Side-chain changes in a minibinder directed at a Lacticaseibacillus ABC transporter protein

The site on this target, the ABC protein of a Lacticaseibacillus ATP-binding cassette transporter, posed a mixed chemical problem. Methionine and aromatic side chains offered nonpolar surface, but beside them lay charged residues and loops with backbone groups available for hydrogen bonding. A binder had to cover the first kind of surface while supplying polar partners for the second. All structures were predicted, and every binding outcome was computed from them rather than measured.

Target sequence: MSQLTIEHLNFSHPKHPVFDDVSISFENPGLSVILGKNGIGKSTLLDLISHLEKPTSGDFAGFPPAKDMMYVFQSIAYSPDTTGAQLMAMYQQMNHPNPDFTTDDDFYKTVITPLLDRQLDVLSGGELTVMFVYASAAIDKALYLFDEPLSGVDPQNQTHIVSILDRLGQHKPVIVTSHIVVPFQETSANFKFLTPAGPAVSHTYAELTHGGDTATDLDIFLGLSEEQA

Starting binder sequence: MIKEEVKENFKKARDNLSEEMKKKVDEKLEKLNTVSDVFDLIELILGSGEVEVNFFLREEDGEVAVVLIVAKDDEEEEE

The 79-residue binder presented its third helix to the target's Y78, S79, M90 and Q93. Its first strand ran from the target's A66 and K67 past Y71 and F73 to S75, with F55 and L57 facing the helix bearing target Y91. Changes always refer to binder residues. Each design was made from, and compared with, the best design so far, called the incumbent.

Design 1 introduced F39Y, and the modelled interface improved. In the binder's third helix, F39 had rested against target Y78, S79 and M90. Tyrosine preserved those contacts, reached target T82 and formed a hydrogen bond to the backbone of target A77, although binder G47 lost its backbone hydrogen bond to target Q93. The hydroxyl probably helped by engaging a loop backbone group without displacing the ring. This design became the incumbent.

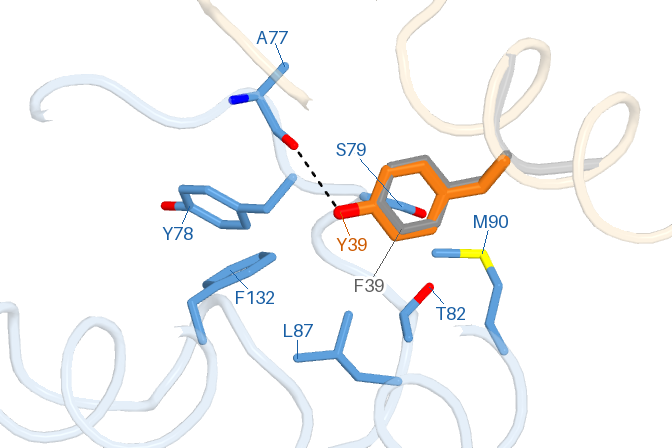
F39Y beside target A77, Y78, S79, T82 and M90, with the old side chain in gray, the new one in orange and target residues in blue. These views use one predicted model apiece and draw its polar contacts as dashes; the text follows the consensus of the predictions, so the two can differ.

Design 2, E59V, was predicted to impair binding. Valine on the first strand kept the main-chain pairing with target S75 and the contact with target A77, but lost the further hydrogen bonds that E59 had made to S75. Binder F56 also parted from target M70. The loss of polar contact with the serine was a plausible cause, and E59 was retained.

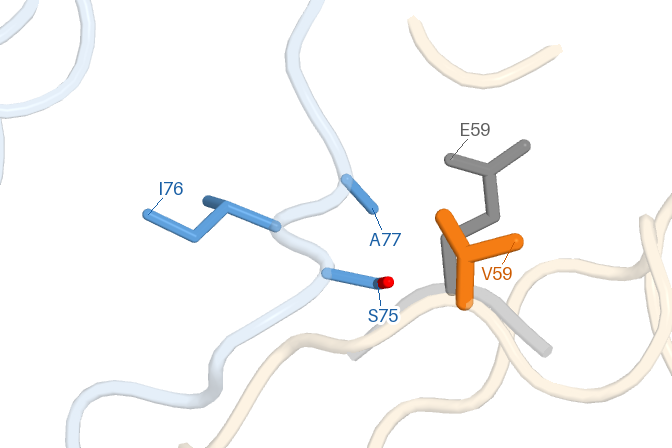
E59V with target S75, I76 and A77.

With E43V, design 3 left the modelled interface essentially unchanged. Both glutamate and valine lay against target M90, suggesting that this helix position contributed through its carbon atoms more than its charge. The change was not adopted.

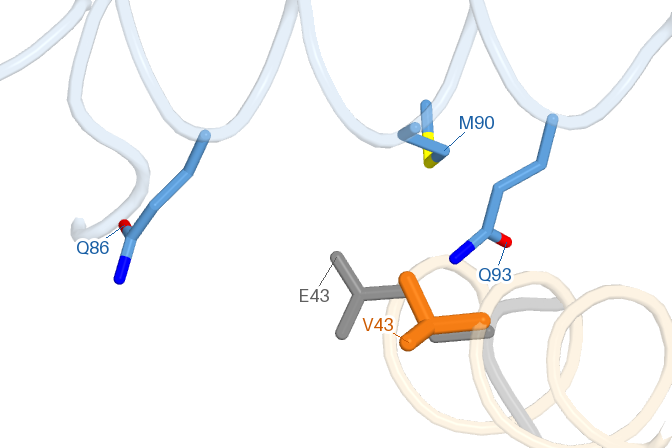
E43V with target Q86, M90 and Q93.

Design 4 combined S36N+F55L, and the modelled interface deteriorated sharply. In the helix, N36 kept the serine's hydrogen bond to target S79 and added one to target D81. On the strand, F55 had lain against target M90, Y91 and M94, whereas leucine reached only M94. The reduced nonpolar coverage was the likelier cause, though the changes were not separated.

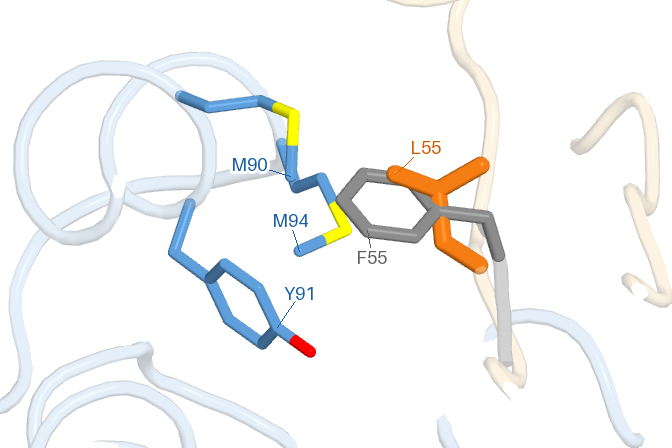
F55L with target M90, Y91 and M94.

E43I+F55D, in design 5, was predicted to impair binding severely. I43 still touched target M90, but D55 retained only M94. Binder L46 gained contact with target M94, and binder L57 a main-chain hydrogen bond with target A77, while binder Y39, N54 and E59 lost hydrogen bonds to target A77, K67 and S75, respectively. Since valine had been tolerated at position 43, suspicion fell mainly on the short, charged aspartate placed against a nonpolar patch.

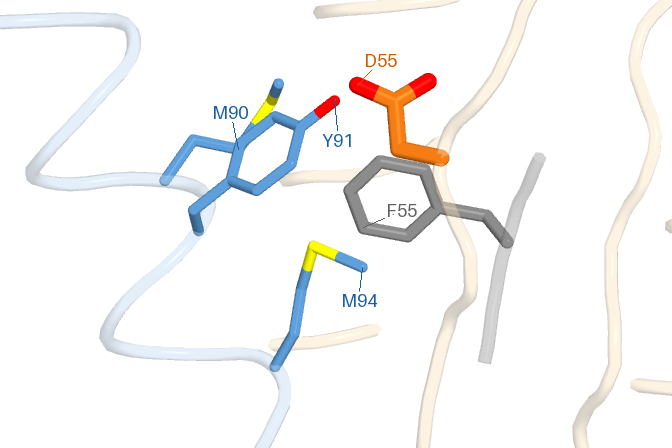
F55D with target M90, Y91 and M94.

In design 6, F56V+R58V caused a large deterioration, and no reliable bound arrangement was predicted. In the incumbent, F56 had contacted target M70, Y71 and F73, while R58 formed a salt bridge with target D47 and lay against F73. Valines offered neither the reach nor the positive charge of these strand residues, but the cost of each change could not be determined.

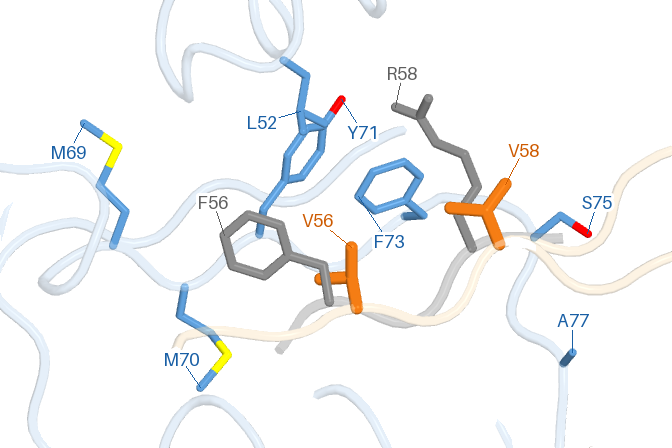
F56V+R58V with nearby target residues, including M70, Y71 and F73.

Design 7 carried F55Y alone, and the modelled interface deteriorated greatly. Tyrosine formed a hydrogen bond to the backbone of target M90 and still touched M94, but no longer nestled against M90 and Y91. Binder Y39 also lost contact with target S79, and binder N54 its hydrogen bond to the backbone of target K67. The hydroxyl that had helped at position 39 apparently pushed the ring out of place here, so a new hydrogen bond was not necessarily a gain.

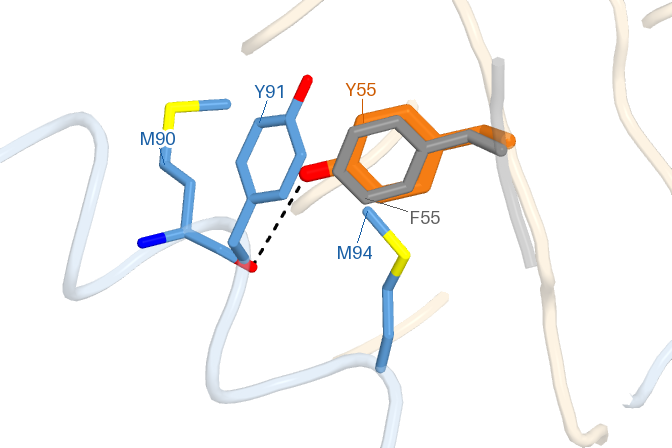
F55Y with target M90, Y91 and M94.

For design 8, I42W+E43Y was predicted to weaken binding substantially. Both new helix residues kept contact with target M90, W42 additionally reached target M94, and binder L57 met target A77. However, binder F55 lost its contacts with target M90 and Y91, and binder Y39 its hydrogen bond to A77. The added bulk may have crowded out residues that already fitted well.

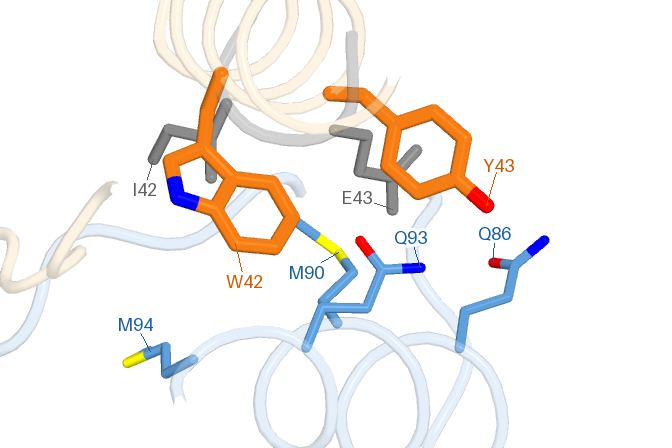
I42W+E43Y with target Q86, M90, Q93 and M94.

Design 9, L57I+R58E, greatly impaired predicted binding and yielded no dependable model of the complex. L57 had touched target Y91, and isoleucine moved its branch point closer to the backbone. Glutamate reversed the charge that had paired with target D47. Repulsion was a reasonable explanation, but it could be neither seen nor separated from the effect of L57I.

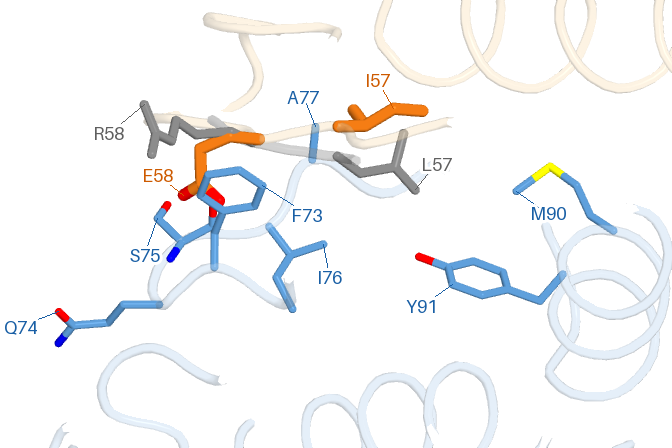
L57I+R58E laid onto the incumbent's pose, with target residues including F73, S75 and Y91.

A large deterioration followed V35M+R58H in design 10, where the binder's placement was uncertain. V35 had sat against the target's A77, Y78 and S79 loop, and methionine would have needed more room there. Histidine, shorter than arginine and mostly uncharged at neutral pH, was unlikely to sustain the salt bridge with target D47. Either change could have contributed.

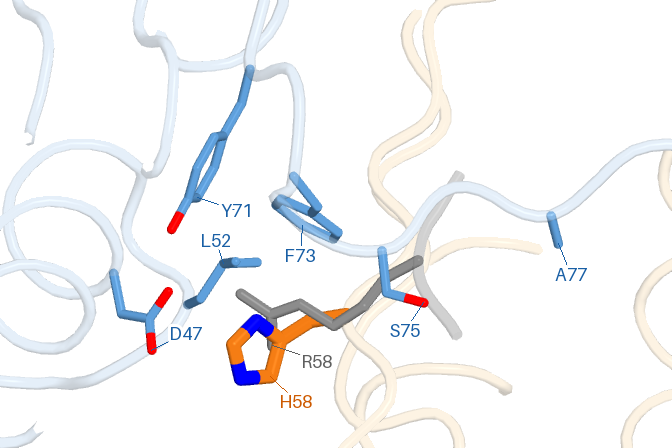
R58H with target residues including D47, Y71 and F73.

Design 11 introduced F55E, and the modelled interface deteriorated severely. Like aspartate, glutamate kept only target M94 from the original patch. Binder L46 again gained M94 and binder L57 paired with the backbone of target A77, but binder Y39 and N54 lost hydrogen bonds to the backbones of target A77 and M69, respectively. Leucine, aspartate, tyrosine and glutamate had all surrendered packing against M90 and Y91, suggesting a need for phenylalanine's particular shape as well as its nonpolar character.

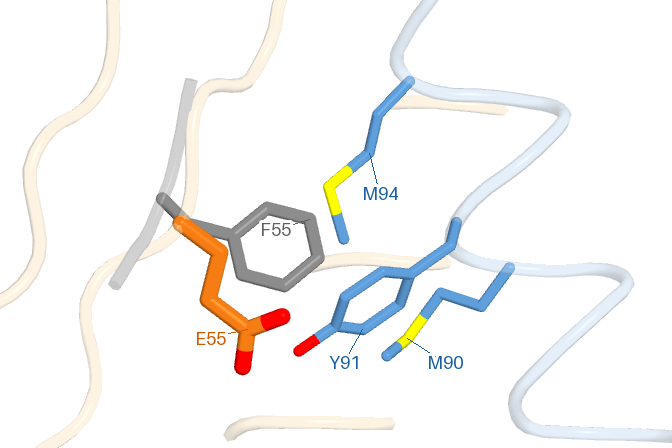
F55E with target M90, Y91 and M94.

E59T+A71I made up design 12 and was predicted to impair binding greatly. Despite its hydroxyl, T59 behaved like valine, keeping only the main-chain pairing with target S75 and the contact with target A77. On the binder's third strand, I71 touched target K67 just as alanine had. These contacts did not explain the size of the loss.

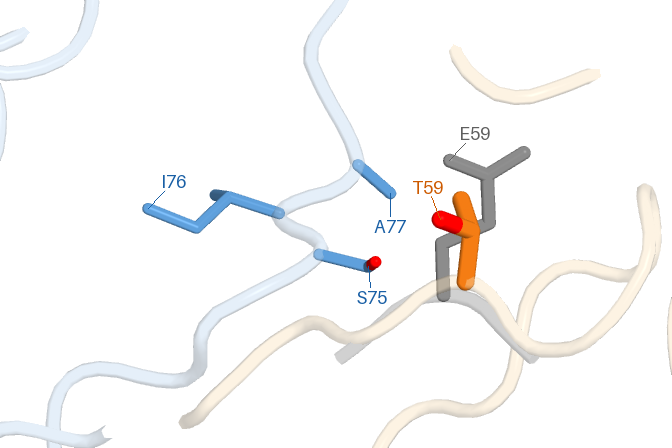
E59T with target S75, I76 and A77.

With I42V+R58L, design 13 suffered a steep fall in predicted binding, and no trustworthy complex emerged. Valine shortened a helix side chain that had touched target M90, while leucine removed the charge facing target D47. The result was consistent with a need for arginine, although I42V might have shared the responsibility.

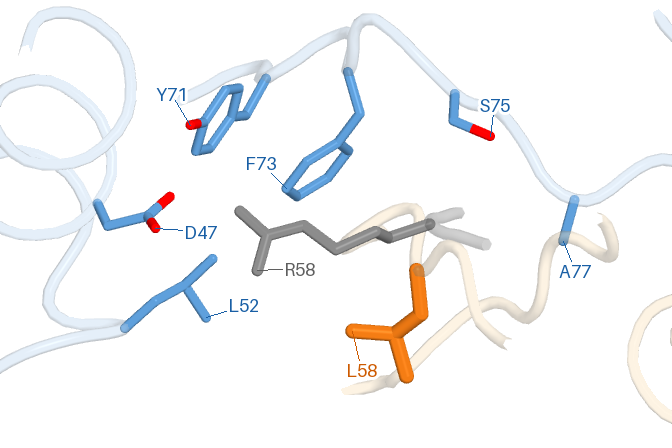
R58L laid onto the incumbent's pose, with target residues including D47 and F73.

Design 14 contained only L46A, and the modelled interface deteriorated sharply. L46 had leaned on target Q93, whereas alanine made no consistent target contact. Along the same helix, binder S36 lost its hydrogen bond to target S79, Y39 its contact with S79, and I42 its contact with target M90. A long side chain at position 46 therefore seemed to help seat the whole helix.

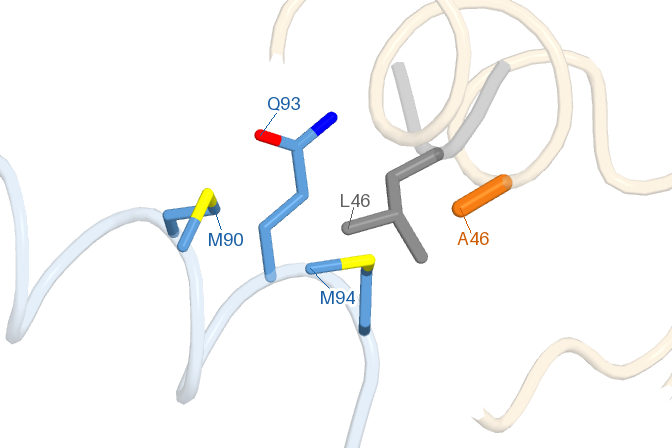
L46A with target M90, Q93 and M94.

Design 15, L46M+F56W, was predicted to improve binding. M46 maintained the contact with target Q93. W56 kept target Y71 and F73 and gave up M70, but extended to target S50, L52, A66 and M69 and formed a hydrogen bond to the M69 backbone. The larger indole, with its NH donor, appeared well suited to this partly polar surface, though neither change was tested alone. Both were carried forward with Y39 in the new incumbent.

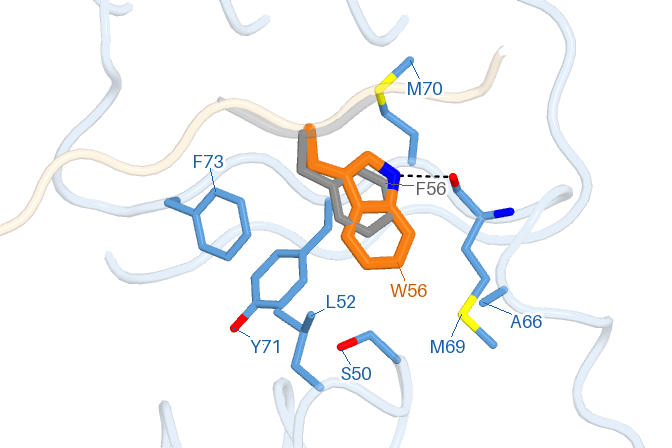
F56W with target S50, L52, A66, M69, M70, Y71 and F73.

In design 16, E52L+L57W produced a large deterioration, and the binder could not be placed with confidence. Binder E52 had only grazed target K67, and L57 had rested against target Y91. Tryptophan may have been too large for that space, and leucine removed a negative charge near the lysine, but neither explanation could be checked.

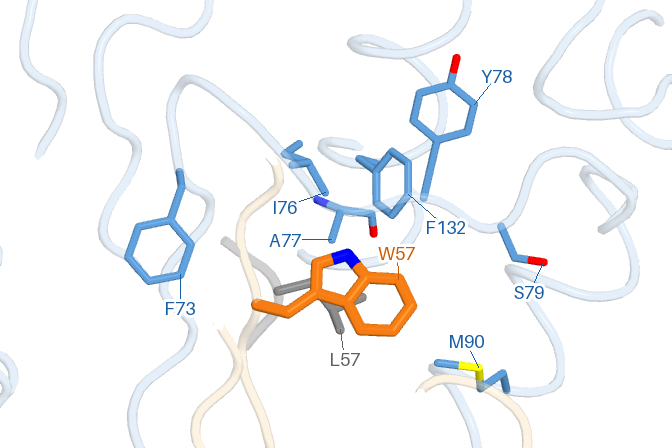
L57W laid onto the incumbent's pose, with target residues including F73, A77, Y78 and M90.

Design 17 introduced R58Y and was predicted to impair binding. Tyrosine preserved the contact with target F73 but lost the salt bridge with target D47. Further along the strand, binder N54 lost its hydrogen bonds to the backbones of target A66, K67 and M69. This isolated change suggested that packing on F73 was insufficient and that arginine's charge helped hold the strand in position. R58 was retained.

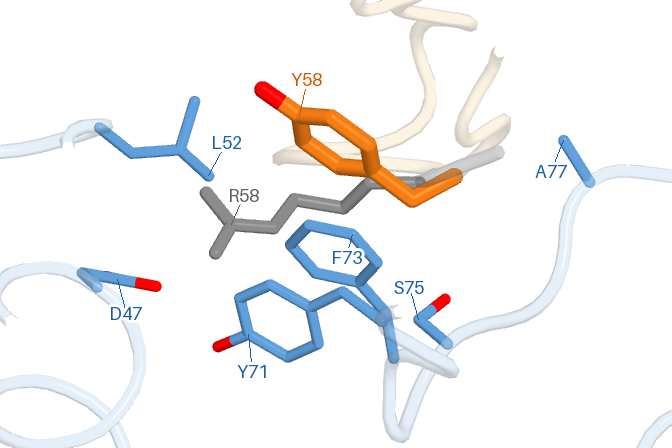
R58Y with target residues including D47, Y71 and F73.

The best design overall was design 15, carrying F39Y+L46M+F56W. Its modelled interface was greatly improved over that of the starting binder and was predicted with confidence.

Final binder sequence: MIKEEVKENFKKARDNLSEEMKKKVDEKLEKLNTVSDVYDLIELIMGSGEVEVNFWLREEDGEVAVVLIVAKDDEEEEE

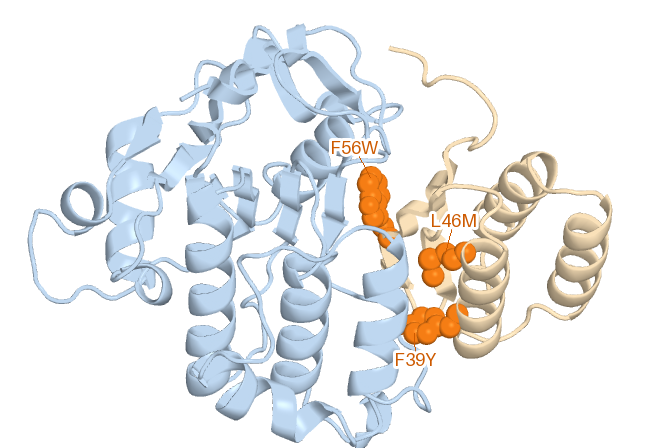
The final complex, with the target in pale blue, the binder in pale orange and the side chains that differ from the start as orange spheres.

Taken together, the predictions favored a first strand with phenylalanine at position 55 against target M90, Y91 and M94, tryptophan at 56 across the surface around target M69, Y71 and F73, and arginine at 58 paired with target D47. Binder N54 supplied hydrogen bonds to the target's A66, K67 and M69 backbone and to K141. Glutamate was preferred at 59, although in the final model its only hydrogen bond to target S75 was between main chains. On the helix, the predictions favored tyrosine at 39, reaching the target's A77 backbone, and a long nonpolar side chain at 46 beside target Q93, while position 43 tolerated valine. They argued against a smaller, charged or hydroxylated residue at 55, loss of the positive charge at 58, and truncation at 46. Added bulk at 42 and 43, or at 57, was also disfavored, but only on the evidence of combined changes.